# An antibody Fv against a biotin carboxyl carrier protein

The target, the biotin carboxyl carrier protein subunit of acetyl-CoA carboxylase from Gammaproteobacteria: HRTHHVASHQADASSGTVKAPMDGAIVEVRVQAGEHVSKGQLLLVLEAMKMEQPLTAGIDGIIKHVRVMAGDQVRNRQVLLEIE

The starting antibody Fv: VH: DVQLQESGPSLVKPSQTLSLTCSVTGDLVKDRLWSWIRKFPGNRLEYMGFVNSLGNTYYNPSLKSRISITRDTSKNQYYLDLNSVTTEDTATYYCANQSLKYWGQGTLVTVSA VL: DIVLTQSPATLSVTPGNSVSLSCRASQSIEDLLHWYQQKSHESPRLLIKYADQLMSGIPSRFSGSGSGTDFTLSINSVETEDFGMYFCQQSYEAPWTFGGGTKLEIK

The site comprised short strands and loops at target residues 28–35 and 64–72, together with Gln41. In the starting model, the heavy chain mainly covered the first stretch, while the light chain mainly covered the second. Residues are numbered sequentially along each chain, without an antibody numbering scheme.

All structures and changes in binding were predicted by computation, and none was checked by experiment. Each round tested one mutation against the reference, the best design up to that point.

## The light-chain CDR3 near His65 and Ala33

Round 1 made the light-chain mutation Tyr92Gly, and predicted affinity decreased sharply. The tyrosine had rested against target His65 and hydrogen-bonded to it through its backbone. Glycine removed the ring and probably loosened the loop, although the complex could not be modelled reliably enough to tell.

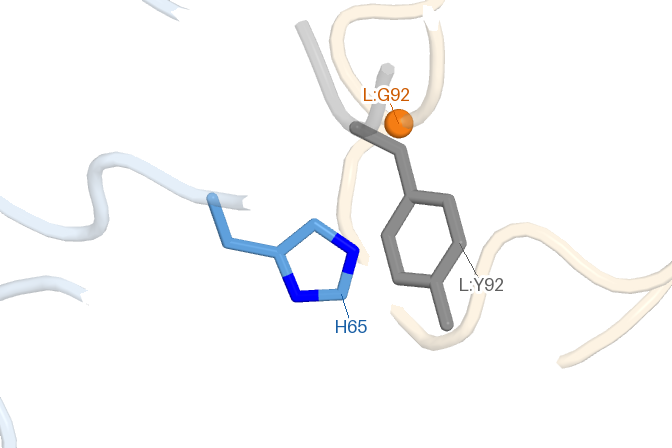
Light-chain Tyr92Gly near target His65, with the old side chain in gray, the new one in orange and target residues in blue. Each close-up shows one of several predicted models, with close polar atoms joined by dashes; only those that persist from model to model count as bonds in the text.

In round 2, light-chain Ala94Leu left predicted affinity essentially unchanged. Alanine had only grazed target Ala33 and Gly34, whereas leucine lay against Ala33. Light-chain Asp31 also gained a salt bridge to target Arg67, but other contacts with Val31, Gln32 and Met69 were lost. The gains and losses may have cancelled, and alanine was retained.

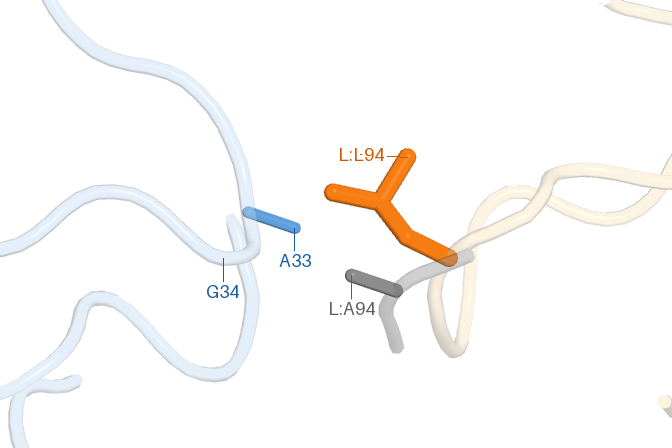
Light-chain Ala94Leu with target Ala33 and Gly34.

Light-chain Tyr92Ser, in round 3, brought a large decrease in predicted affinity. No dependable binding pose emerged. Serine offered a hydroxyl but little surface, so it was presumably a poor substitute for the ring against target His65.

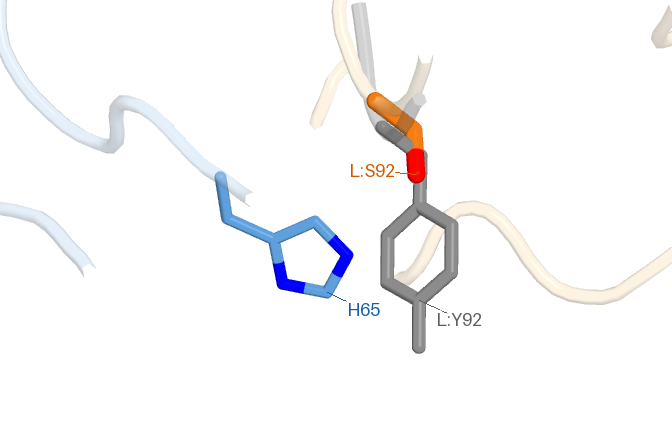
Light-chain Tyr92Ser with target His65.

Round 4 tested light-chain Tyr92Val. Predicted affinity decreased, though less than with glycine or serine, and the pose was again uncertain. All three replacements were smaller than tyrosine, which suggested that covering target His65 required a large side chain. Tyr92 stayed.

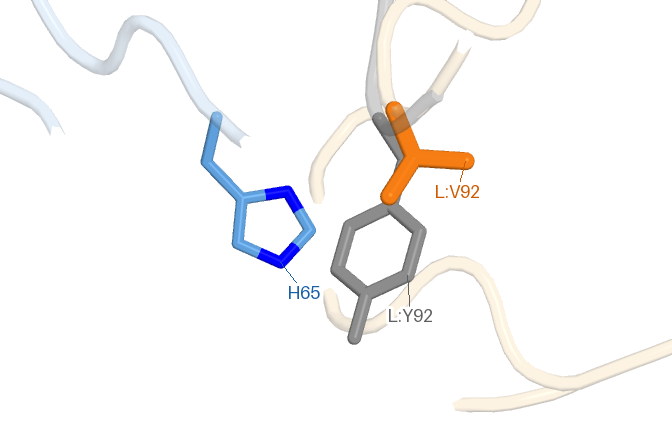
Light-chain Tyr92Val with target His65.

## Heavy-chain contacts with Val31 and Met69

With heavy-chain Leu33Trp in round 5, predicted affinity decreased steeply. Leucine had fitted against target Val31 and Gln32. The rigid indole may have been too bulky for that space, but no trustworthy pose was available to show a clash.

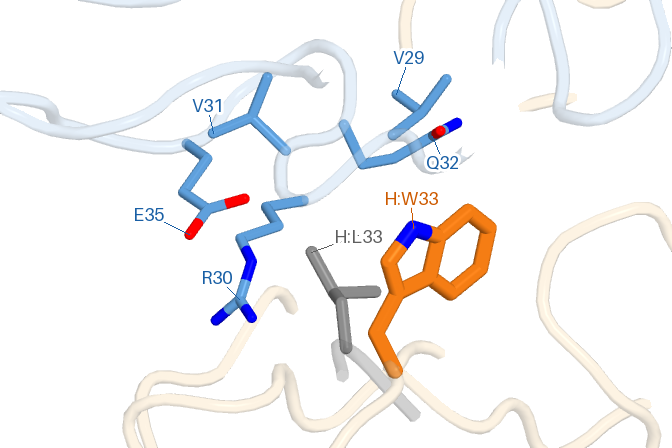
Heavy-chain Leu33Trp with target Val29, Arg30, Val31, Gln32 and Glu35.

Round 6 introduced heavy-chain Ser99Leu, which decreased predicted affinity. Serine had touched target Met69. Leucine is ordinarily a good partner for methionine, but here the complex became uncertain, perhaps because there was little room to fill. The starting design remained the reference.

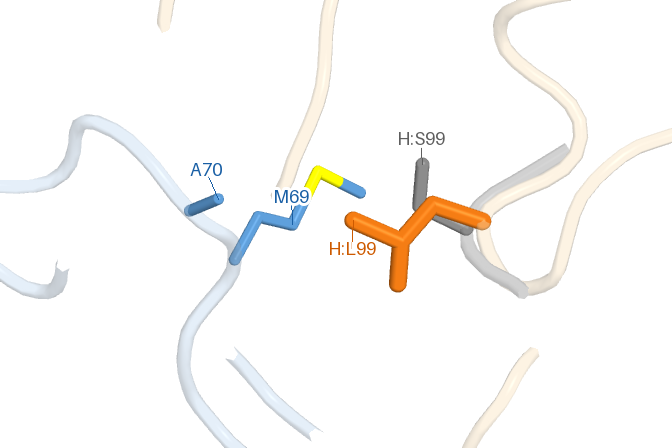
Heavy-chain Ser99Leu with target Met69 and Ala70.

## The surroundings of Gln32

In round 7, light-chain Trp96Tyr produced a large increase in predicted affinity and became part of the reference. Both rings lay against target Gln32, so the contacts that changed were elsewhere. Heavy-chain Ser35 gained a hydrogen bond to Gln32, and light-chain Tyr50 exchanged a bond to the target backbone at Met69 for one at Val66. The smaller ring may have let the Fv settle more closely around the glutamine.

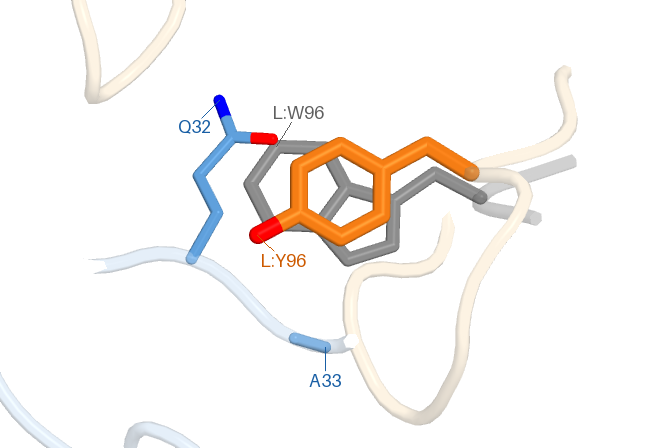
Light-chain Trp96Tyr with target Gln32 and Ala33.

Predicted affinity increased with heavy-chain Gln98Asn in round 8. Glutamine had touched target Val29, bonded to the Val31 backbone and used its own backbone to bond to Gln32. Asparagine kept these bonds and added side-chain hydrogen bonds to the Val29 backbone and to Gln32, while heavy-chain Ser35 lost its bond. The shorter amide appeared well placed for this polar edge, and the mutation was carried forward.

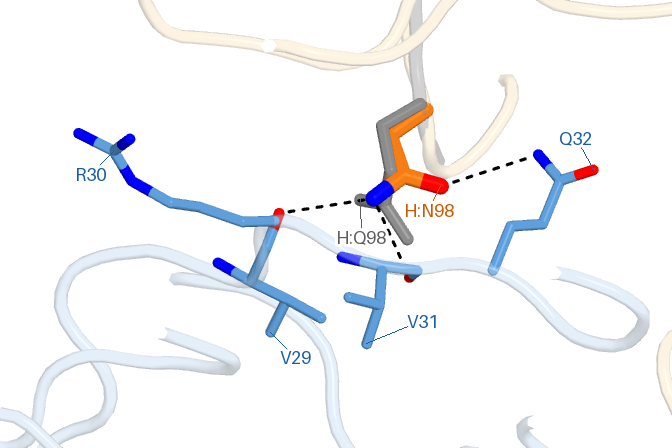
Heavy-chain Gln98Asn with target Val29, Arg30, Val31 and Gln32.

Round 9 made heavy-chain Leu33Ile, and predicted affinity decreased markedly. Isoleucine still met target Val31 and Gln32 and also reached Arg30, so the contacts did not explain the loss. Its branch close to the backbone may have fitted poorly. Together with the tryptophan result, this pointed to a preference for leucine's particular shape.

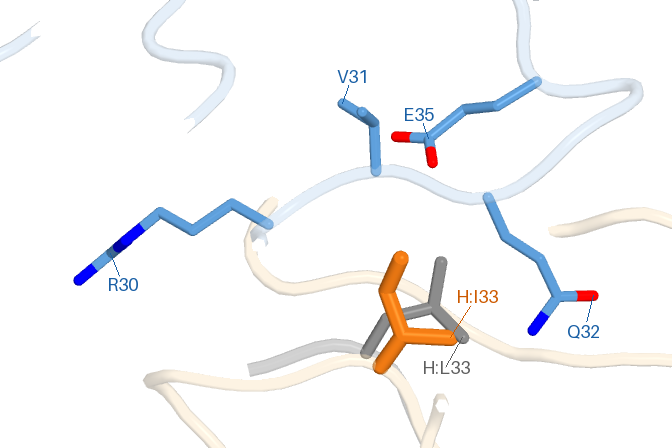
Heavy-chain Leu33Ile with target Arg30, Val31, Gln32 and Glu35.

Heavy-chain Asn98Glu, in round 10, increased predicted affinity and gave a new reference. Glutamate gave up asparagine's side-chain hydrogen bonds, lay against target Val29 and kept the backbone bond to Gln32. Meanwhile, light-chain Leu46 reached target Met69, and light-chain Tyr96 met Ala33 and bonded to its backbone. The benefit may have come from this wider adjustment. Attraction to target Arg30 was also possible, although no such salt bridge was modelled.

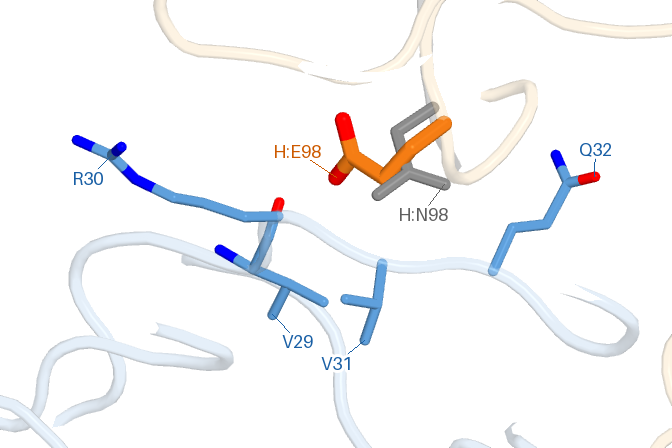
Heavy-chain Asn98Glu with target Val29, Arg30, Val31 and Gln32.

Round 11 tried heavy-chain Ser35His, with a large decrease in predicted affinity. In the current reference, serine again hydrogen-bonded to target Gln32, whereas histidine only brushed it. Heavy-chain Tyr47 also lost its bond to Gln32, and contacts with target Val29 and Met69 disappeared. New bonds from heavy-chain Ser53 to Arg30 and light-chain Tyr96 to Gln32 evidently did not compensate. The ring probably crowded the polar groups around the glutamine.

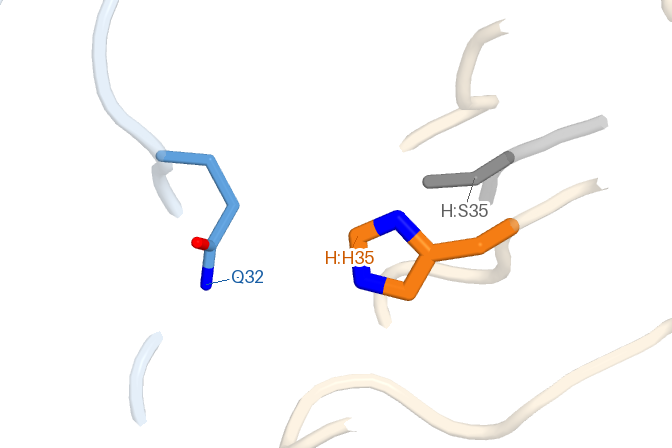
Heavy-chain Ser35His with target Gln32.

## The charged flanks at Arg67 and Glu28

In round 12, light-chain Leu32Tyr decreased predicted affinity substantially. Leucine by then lay against target His65. Tyrosine kept that contact and also touched and hydrogen-bonded to Arg67, but light-chain Glu30 lost its salt bridge to that arginine. Trading a charged partner for a neutral one may have been costly, even though heavy-chain Asp31 gained a bridge to target Arg30.

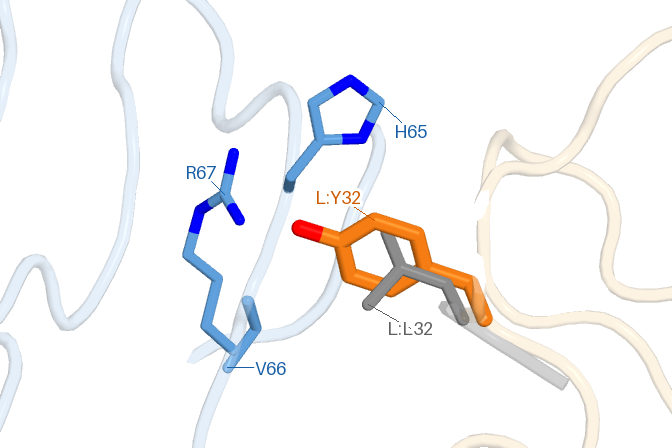
Light-chain Leu32Tyr with target His65, Val66 and Arg67.

Predicted affinity held about level with heavy-chain Arg32Gln in round 13. Arginine had formed a salt bridge with target Glu28 but sat near the like charge of Arg30. Glutamine instead bonded to the Val29 backbone, while heavy-chain Asp31 paired with Arg30 and light-chain Tyr50 touched Val66. These gains and the relief of repulsion plausibly offset the lost bridge. The reference kept arginine.

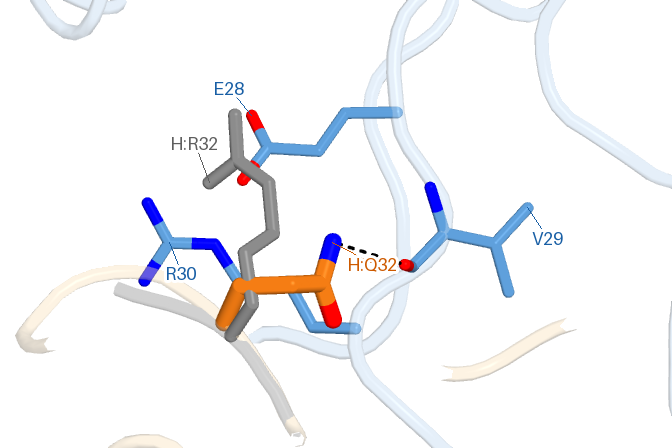
Heavy-chain Arg32Gln with target Glu28, Val29 and Arg30.

## Polar and nonpolar side chains facing Gln32

Round 14 tested heavy-chain Ser35Leu, and predicted affinity decreased. Leucine could not reproduce serine's hydrogen bond to target Gln32 and made only marginal contact. Since histidine had also fared poorly, the position seemed to need a side chain that was both small and polar.

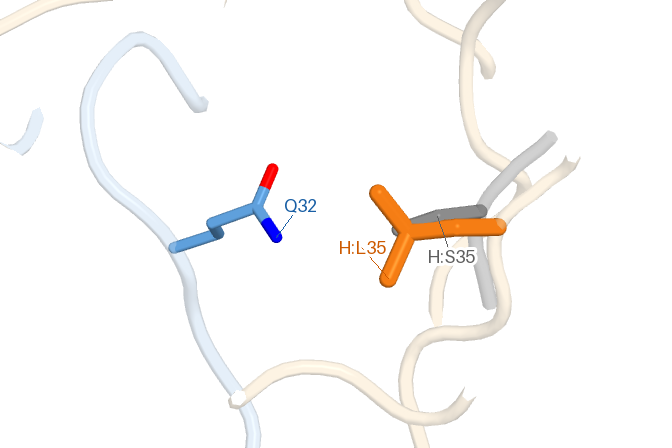
Heavy-chain Ser35Leu with target Gln32.

Light-chain Tyr96Phe, in round 15, made no appreciable difference to predicted affinity. Phenylalanine stayed against target Gln32 but lost the contact and backbone hydrogen bond at Ala33. The hydroxyl thus appeared dispensable, supporting the inference that the gain in round 7 came from a smaller ring. Tyrosine was kept.

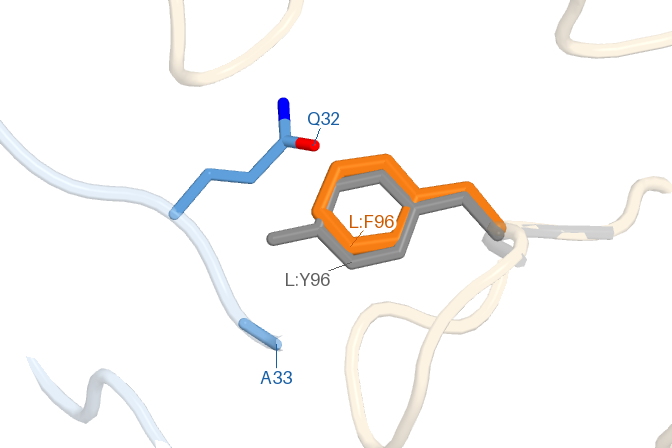
Light-chain Tyr96Phe with target Gln32 and Ala33.

In round 16, heavy-chain Glu98Met caused a large decrease in predicted affinity. Methionine kept the backbone bond to target Gln32 and extended the side-chain contact from Val29 across Arg30, Val31 and Gln32. However, heavy-chain Arg32, Leu33 and Leu54 lost close contact with target Glu28, Val31 and Gln41, respectively. A nonpolar side chain probably suited this polar edge less well than glutamine, asparagine or glutamate.

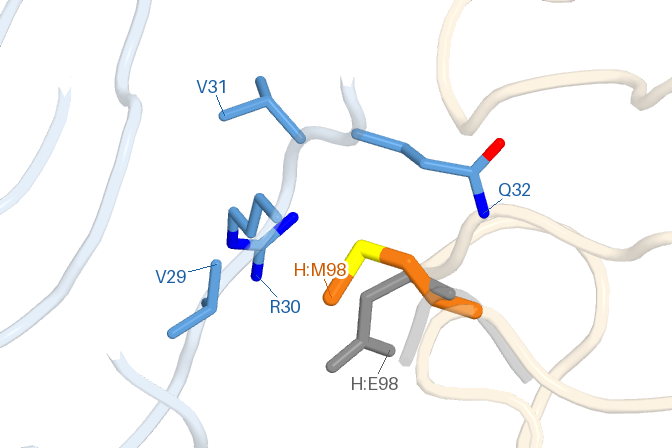
Heavy-chain Glu98Met with target Val29, Arg30, Val31 and Gln32.

## The resulting design

The best design was the reference from round 10, carrying light-chain Trp96Tyr and heavy-chain Gln98Glu. Its interface was modelled with confidence, and its predicted affinity was greatly increased over the start.

Its sequence: VH: DVQLQESGPSLVKPSQTLSLTCSVTGDLVKDRLWSWIRKFPGNRLEYMGFVNSLGNTYYNPSLKSRISITRDTSKNQYYLDLNSVTTEDTATYYCANESLKYWGQGTLVTVSA VL: DIVLTQSPATLSVTPGNSVSLSCRASQSIEDLLHWYQQKSHESPRLLIKYADQLMSGIPSRFSGSGSGTDFTLSINSVETEDFGMYFCQQSYEAPYTFGGGTKLEIK

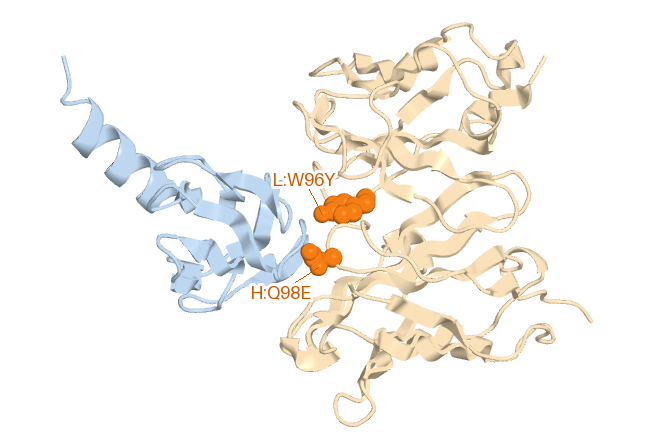
The whole final complex, with the target in pale blue, the Fv in pale orange and the side chains that differ from the start as orange spheres.

## What the target asks of a binder

The predictions favored a close fit around target Gln32: a single aromatic ring at light-chain 96, leucine at heavy-chain 33 and a small hydrogen-bonding serine at heavy-chain 35. At heavy-chain 98 they favored a polar side chain, with glutamate the best tested. Heavy-chain Tyr47, Phe50 and Asn52 completed the contacts with Gln32 and Glu35 but were not varied.

On the other stretch, the predictions favored light-chain Tyr92 and Leu32 against target His65, an intact salt bridge from light-chain Glu30 to Arg67, and a small residue at heavy-chain 99 beside Met69. Light-chain Tyr50 and Lys49, also untested, engaged target residues 66–69 and Asp72. Heavy-chain 32 and light-chain 94 each tolerated the substitution tried.

The changes to avoid were shrinking light-chain 92, enlarging heavy-chain 33, 35 or 99 or light-chain 32, moving the branch at heavy-chain 33, and making heavy-chain 98 nonpolar. A mutation that touched more of the target often had lower predicted affinity, so its effect on neighboring contacts deserved as much attention as its own.